# Designing a nanobody against a clostridial phospholipase C/D domain protein

The target is a phospholipase C/D domain-containing protein from Clostridium: MLYKTHLEIGENTFNTIEGRGRNLIDKKSFLKGNVLPDISPKYRLKKHGRKQFEEIIDEKVKELSRLSSDEIINHLGKEKFSIELGVICHFLCDFFSLPHDEEWGFKESVTLKHVLYEKKLHKVFSKDIIIKDSYKILGNSDYDVFFKNALKKYRDVYGHRNDLFFAMYLNNSVVRYVLESIEENDKINLSKEKHIAF

The starting binder is a 119-residue nanobody: QVKLQESGGGLVQPGGSLRLSCASSVPTSSLLVLGWYRQAPGKQRELVAGIEYSGEPYYADSVKGRFTISRDDAKNTVFLQMNSLTTEDTAVYYCNAYRLEDLELFEYWGQGTQVTVSS

Structure prediction before any mutation:
């Protein structure tokens, strides 16, 4: 996916975030995270297949979902949290774009077909696609089920507009999950502090 | 705009050492990623080492344990210490950086510095 498409999807995802969780995210830093994997040595020096992308996404989602608002604001920093969340969104977009080459009869060595596909995807996005839809993920085990179900729905519909809808839907769903998990962690911590204070 | 200037290249014997420097015209702390690439004659340019905004270094397998990337934000400079050099390290070495502004990703390259390892 072109870096400009990543930035535009990232801006849509940020603009769909509602509630208190939005205050944990710095927009500029989030957008940096959406392009970082294309330019960072951390990701460019390693061979990445579909399994490695899945592992990266899962590891980062678990790491961020364990945090509290206090840990983000006072220890990790909003900038670093936002960058990592953006990195998750980047890989979600690219992860599901890769299978199309093989399912569409693309050969594994045809890089020009990948570039042409990504350029067409960007053009479709620029034509008024705004997606607010999301799925409520109810925990870590539901996260794996969510991916399997989303992949099945994705295979049922073919086309560039479906790819954009799917990418935005995934980003909205996972970002929602991370922020709701943090909110739940805050509630648990507040309950413990209430007992101590009284 | 952003200017990157490499220095420290030259001729060295196998097993020798060189230290490359890359001076930036803007604060290195404002750059998203800085890195070193090299291009040998007849080969594609390849990433050698990089350093992210966090300061975390990364290395290609071919140079791990021999090369060290570092940054000094007070001097707006990135360094590449190259030890145990071999003839296969002969290349032009380029400094590279990225900056994100207003939904645009800007890529900057230095002019390159020649490293020649010859017995």
């Amino acid at each position: 996916m072109l870096y400009k498409t990543h930035l535009e999807i990232g801006e849509n995802t940020f603009n769909t975030i509602e509630g208190r969780g939005r205050n944990l995210i710095d927009k500029k830093s989030f957008l940096k995270g959406n392009v970082l994997p294309d330019i960072s040595p951390k990701y460019r020096l390693k061979k990445h297949g579909r399994k490695q992308f899945e592992e990266i996404i899962d590891e980062k989602v678990k790491e961020l979902s364990r945090l509290s608002s206090d840990e983000i604001i006072n220890h990790l920093g909003k900038e670093k949290f936002s960058i990592e969340l953006g990195v998750i969104c980047h890989f979600l977009c690219d992860f599901f774009s890769l299978p199309h080459d093989e399912e569409w009869g693309f050969k594994e060595s045809v890089t020009l077909k990948h570039v042409l596909y990504e350029k067409k995807l960007h053009k479709v996005f620029s034509k008024d696609i705004i997606i607010k839809d999301s799925y409520k993920i109810l925990g870590n085990s539901d996260y794996d089920v969510f991916f399997k179900n989303a992949l099945k729905k994705y295979r049922d519909v073919y086309g560039h507009r479906n790819d954009l809808f799917f990418a935005m839907y995934l980003n909205n769903s996972v970002v929602r999950y991370v922020l709701e998990s943090i909110e739940e962690n805050d509630k648990i911590n507040l309950s413990k502090e209430k007992h101590i204070a009284f | 705009q952003v200017k990157l200037q490499e220095s420290g290249g030259g001729l060295v014997q196998p097993g020798g050492s060189l230290r490359l420097s890359c001076a930036s015209s803007v604060p290195t702390s404002s750059l998203l990623v800085l890195g070193w690439y090299r291009q040998a004659p007849g080969k594609q340019r390849e990433l050698v080492a990089g350093i992210e905004y966090s300061g975390e270094p990364y290395y290609a397998d071919s140079v791990k344990g021999r090369f060290t990337i570092s940054r000094d934000d007070a001097k707006n400079t990135v360094f590449l210490q190259m030890n145990s050099l071999t003839t296969e390290d002969t290349a032009v070495y380029y400094c590279n950086a990225y900056r994100l502004e207003d939904l645009e990703l800007f890529e900057y390259w230095g002019q390159g510095t020649q490293v020649t390892v010859s017995s």

The site is almost entirely helical. Target residues L7, L31, V35, L36, I39, P41, L45 and I83 offer hydrophobic surface, while Y3, K4, K32, K42, R44, K80, E84 and the loop residue S40 supply polar groups.

All structures and binding effects described here are computed predictions, not measurements. Numbering runs sequentially along each chain rather than following an antibody scheme.

## Round 1: E52→W

The CDR2 substitution E52→W ranks far worse than the start. Glutamate hydrogen-bonds to target S40 and rests against it, whereas the tryptophan variant has no reliable predicted placement. The indole may be too bulky for this polar spot.

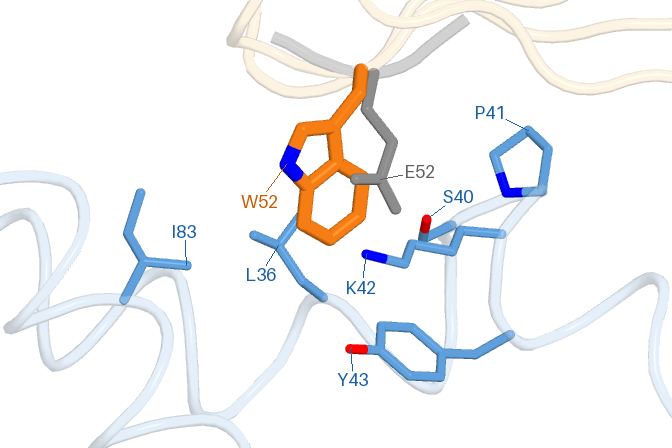
Binder E52→W near target S40, P41 and K42, with the old side chain gray, the new one orange and target residues blue. Throughout, dashed lines are the polar contacts of just the one model drawn; the discussion ignores those that don't recur across predictions.

## Round 2: V33→F

In CDR1, V33→F leaves the ranking about the same. Valine lies against target I39 and S40, and phenylalanine against I39 and P41. Target L45 also trades binder L47 for Y58, which leaves target K42. The ring seems to redistribute packing without improving it, so valine stays.

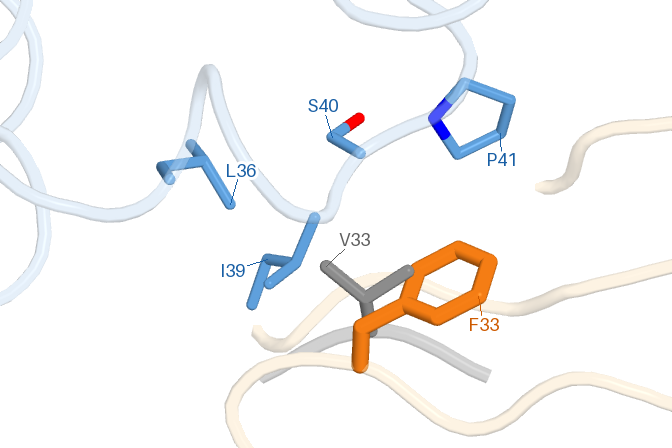
Binder V33→F beside target I39, S40 and P41.

## Round 3: E104→R

Reversing a CDR3 charge with E104→R is expected neither to help nor to hurt. Glutamate hydrogen-bonds to target Y3 and forms a salt bridge with K4, while arginine only grazes Y3 and L7. Those polar bonds apparently contribute little, and the substitution is set aside.

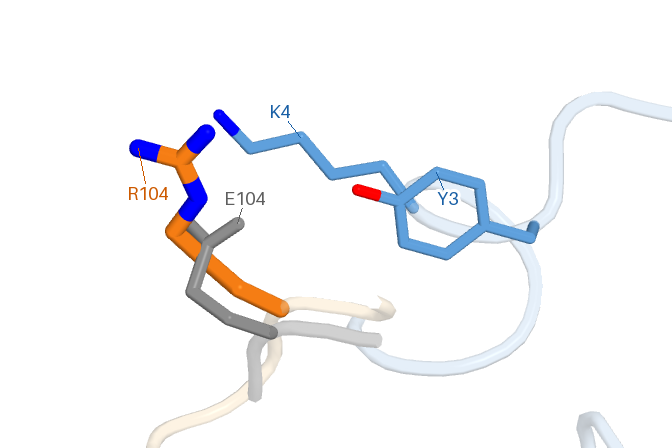
Binder E104→R with target Y3 and K4.

## Round 4: L32→I

The CDR1 substitution L32→I is expected to reduce affinity. Leucine meets target K32, L36 and I39, and isoleucine loses L36. Since the two are isomers, shape is the likely issue: branching next to the backbone may suit this loop poorly.

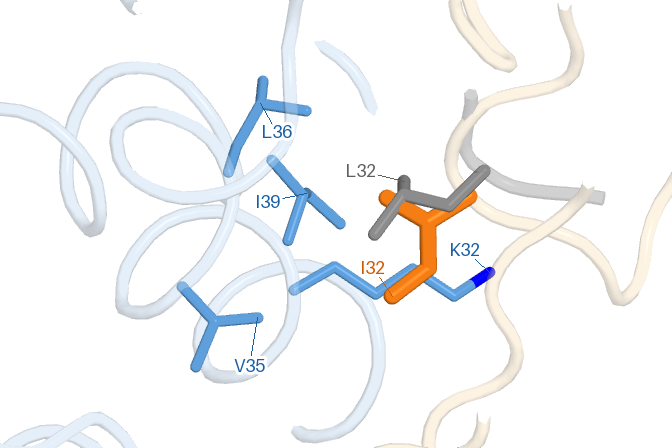
Binder L32→I facing target K32, L36 and I39.

## Round 5: Y98→L

With Y98→L in CDR3, the design ranks far worse. Tyrosine sits against target I39, but with leucine the complex cannot be modelled with confidence. Hydrophobicity alone seems insufficient, and the ring's reach or flat shape may matter.

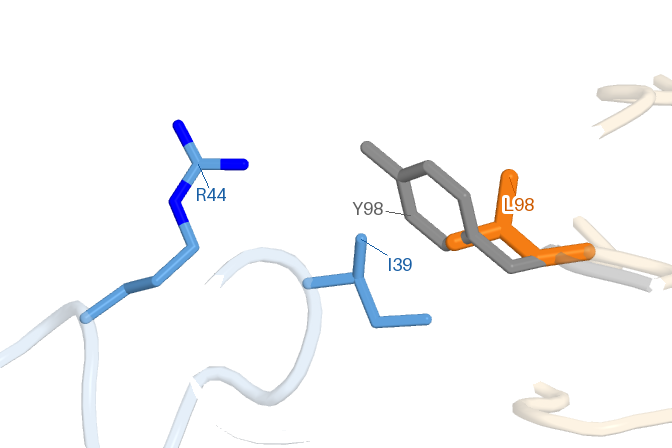
Binder Y98→L near target I39 and R44.

## Round 6: L32→W, Y53→L, Y59→L and Y98→D

Together, L32→W, Y53→L, Y59→L and Y98→D are expected to hurt greatly. Beforehand, binder L32 and Y98 flank target I39, CDR2's Y53 covers I83, and Y59 brushes L45. Afterwards, no dependable binding arrangement emerges. Losing Y98 again is a plausible cause, but no single substitution can be blamed.

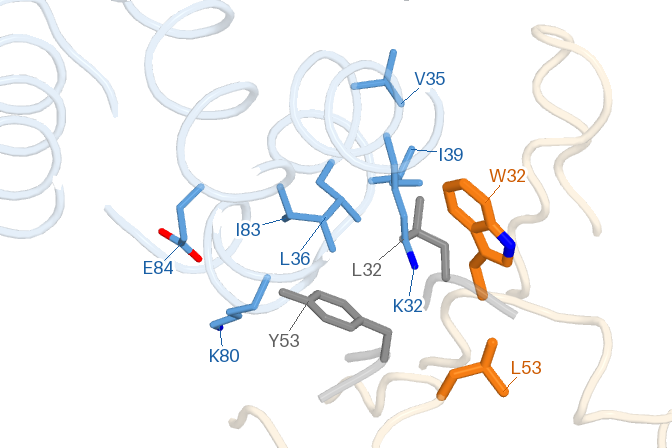
Binder L32→W and Y53→L near target K32, L36, I39 and I83.

## Round 7: E104→P

E104→P ranks far worse. Proline rests on target Y3 without glutamate's polar bonds, while binder L100 loses target L7 and L31, and binder V33 loses S40. Arginine gives up the same bonds harmlessly, so proline's rigid backbone, which may distort CDR3, is the likelier explanation.

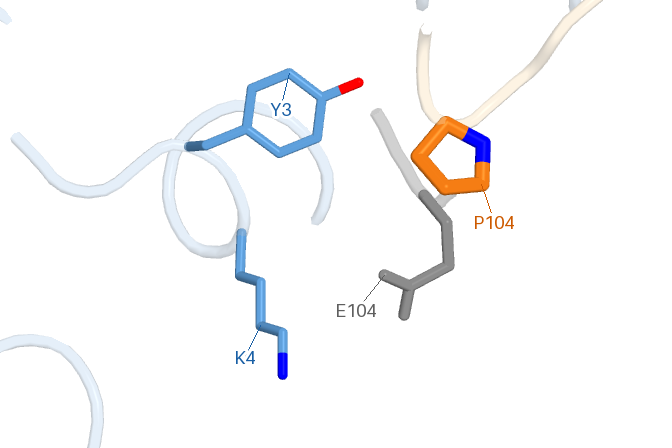
Binder E104→P beside target Y3 and K4.

## Round 8: V33→T, Y53→W, Y59→W and L105→M

The combination of V33→T, Y53→W, Y59→W and L105→M ranks worse. Binder T33 adds contact with target P41, W53 adds E79, and W59 still only skims L45. In CDR3, M105 keeps target Y3 and I39, reaches V35 and gains a backbone hydrogen bond to Y3, while binder L103 loses L31. These mostly added contacts do not explain the decline.

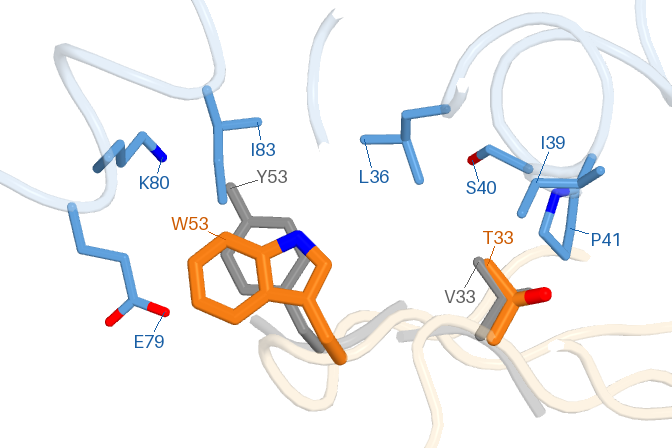
Binder V33→T and Y53→W with target I39, P41, E79 and I83.

## Round 9: L32→P

L32→P is expected to hurt. Proline keeps target I39 but loses K32 and L36, and the design falls behind even though binder E52 now touches target K42 and binder E56 forms a salt bridge with it. Like isoleucine, proline restricts the backbone, which may be what this position dislikes.

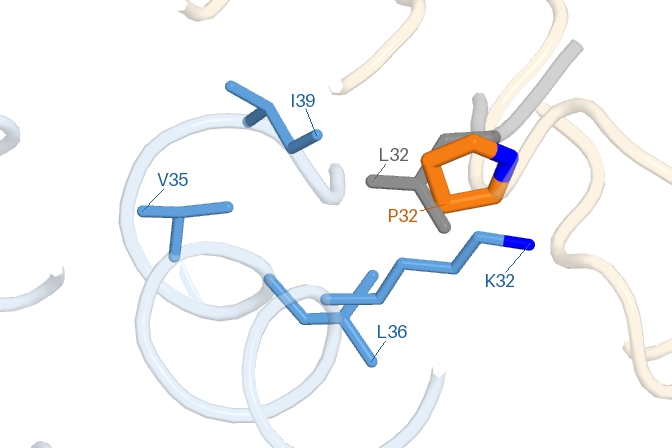
Binder L32→P opposite target K32, L36 and I39.

## Round 10: Y59→W, L100→S, L103→I and L105→F

Applying Y59→W, L100→S, L103→I and L105→F is expected to reduce affinity sharply. The original CDR3 leucines cover target Y3, L7, L31, K32 and I39, while binder Y59 is peripheral. The variant yields no trustworthy pose. Reshaping so much hydrophobic surface at once may be responsible, though the effects cannot be separated.

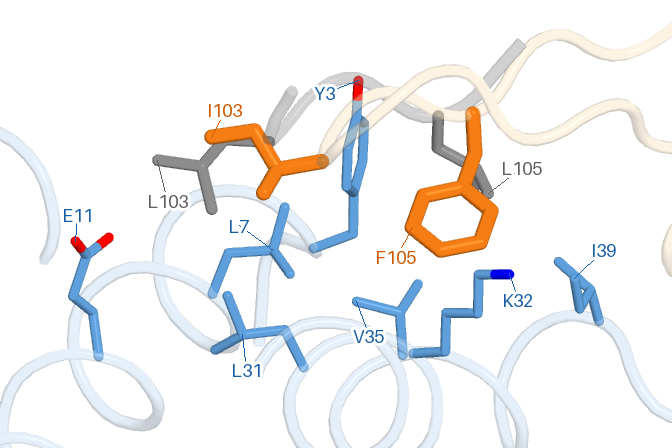
Binder L105→F and L103→I near target Y3, L7, L31 and I39.

## Round 11: L105→I

On its own, L105→I ranks far worse. Leucine fits against target Y3 and I39, but with isoleucine the binder's placement becomes uncertain. Moving a branch preserves hydrophobicity, so this spot probably demands a particular shape. The starting sequence remains the best design so far.

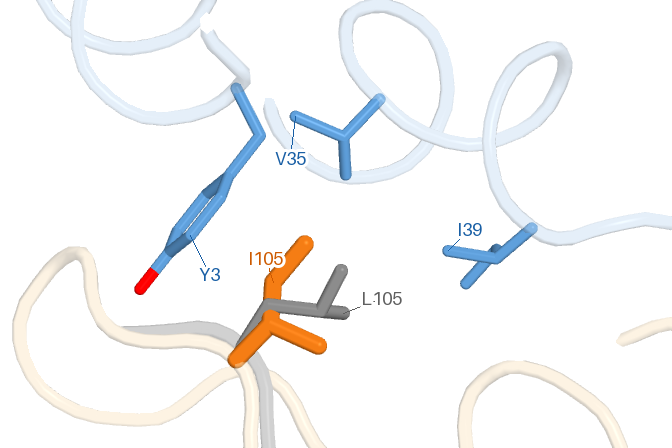
Binder L105→I with target Y3, V35 and I39.

## Round 12: L32→Q

L32→Q is expected to enhance affinity and becomes the best design so far. Glutamine only brushes target K32 and L36 and leaves I39, so direct packing does not explain the gain.

Elsewhere, binder E52 gains target P41, Y53 gains L36, and Y98 hydrogen-bonds to R44, while V33 loses S40 and L100 loses L7 and L31. A flexible side chain, unbranched near the backbone, may let the nanobody settle differently.

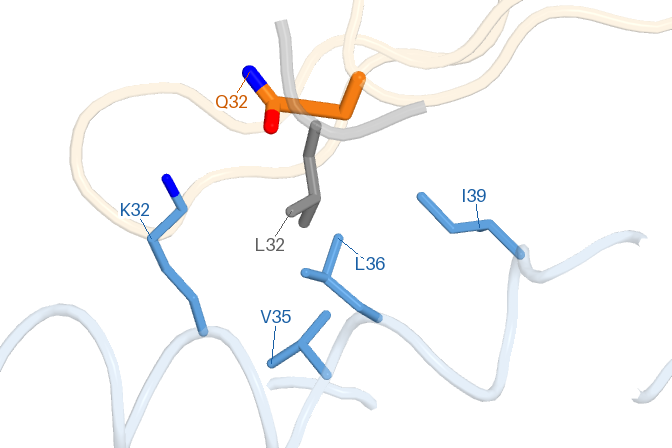
Binder L32→Q next to target K32, L36 and I39.

## Round 13: E104→N

Added to the Q32 design, E104→N makes no real difference to the ranking. In this comparison, glutamate and asparagine both make only glancing contact with target Y3 and K4. Charge again seems unimportant here, and glutamate stays.

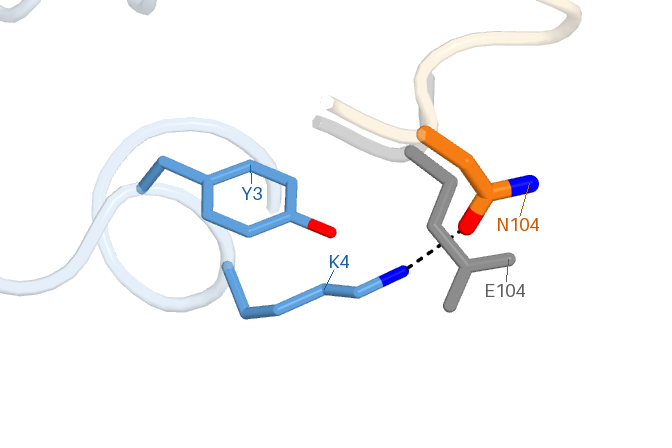
Binder E104→N near target Y3 and K4.

## Round 14: E52→D

E52→D ranks better and is carried forward with Q32. Aspartate keeps the hydrogen bond to target S40 and the packing on S40 and P41, but gives up glutamate's contact with K42, including a hydrogen bond to its backbone. Binder Y53 gains target S40. Given the tryptophan result, a compact hydrogen-bond acceptor may fit best.

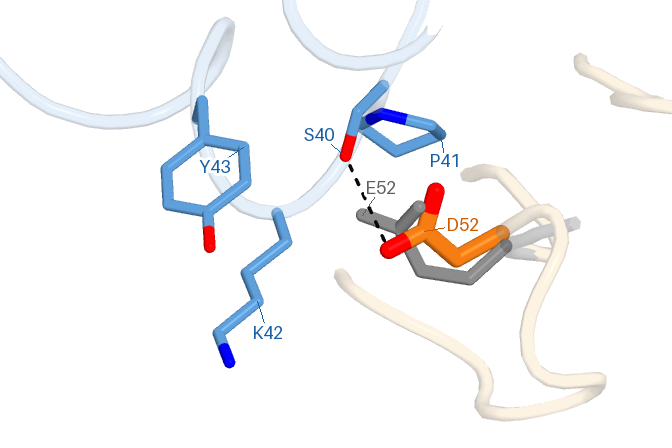
Binder E52→D beside target S40, P41 and K42.

## Round 15: Q32→Y, Y58→D, L100→F and E104→N

Made together, Q32→Y, Y58→D, L100→F and E104→N are expected to help, and all are kept.

Where binder Q32 now rests on target L36 alone, tyrosine spans K32, L36 and I39 and hydrogen-bonds to the K32 backbone. Binder F100 adds target L7 to leucine's K32 and V35. In CDR2, D58 keeps target P41 and K42, placing a negative charge near the lysine. Binder N104 hydrogen-bonds to target K4, replacing glutamate's salt bridge there and its bond to Y3.

Binder Y53 also gains target K80 and a hydrogen bond to E84, and the L103 backbone bonds to target K4. Lost are the binder-to-target pairings D52–P41, Y53–S40 and Y98–R44. The new rings may cover the hydrophobic surface better, but credit belongs to the group.

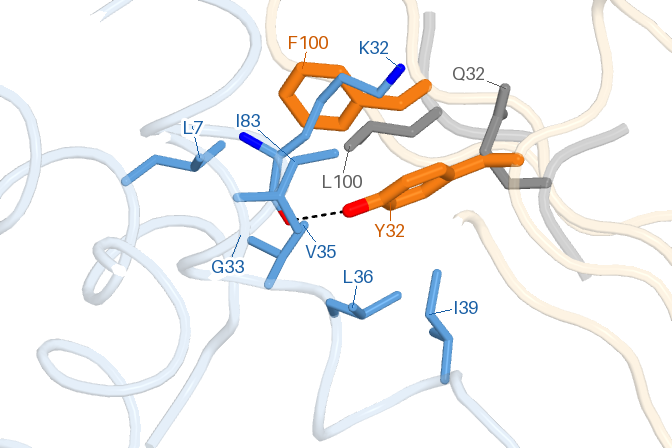
Binder L100→F and Q32→Y against target L7, K32, V35, L36 and I39.

## The resulting design

The best design overall carries Y32, D52, D58, F100 and N104, ranks far better than the start, and has a confidently predicted interface.

Its sequence is: QVKLQESGGGLVQPGGSLRLSCASSVPTSSLYVLGWYRQAPGKQRELVAGIDYSGEPDYADSVKGRFTISRDDAKNTVFLQMNSLTTEDTAVYYCNAYRFEDLNLFEYWGQGTQVTVSS

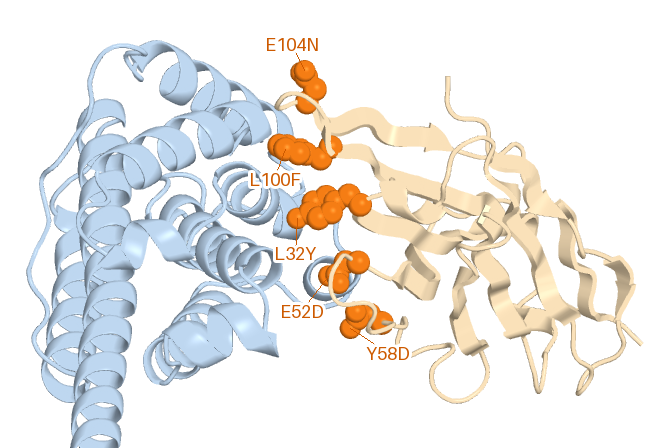
The whole final complex, with the target pale blue, the binder pale orange and side chains that differ from the start as orange spheres.

## What this target wants

The predictions favor well-shaped hydrophobic cover around target I39, supplied by binder Y32, V33, Y98 and L105, with F100 extending it to L7 and V35. Tyrosine at 98 and leucine at 105 look especially hard to replace. Binder position 32 prefers glutamine to leucine, while tyrosine there and phenylalanine at 100 are supported only in combination.

Around that core, the models favor a short acidic residue at binder 52 for target S40. They also show binder Y53 bonding to target E84, framework Y37 bonding to R44, and framework L47 resting on P41 and L45. Binder position 104 tolerates polar side chains of either charge or none.

The substitutions to avoid, by these predictions, are tryptophan at 52, leucine at 98, isoleucine at 32 or 105, and proline at 32 or 104.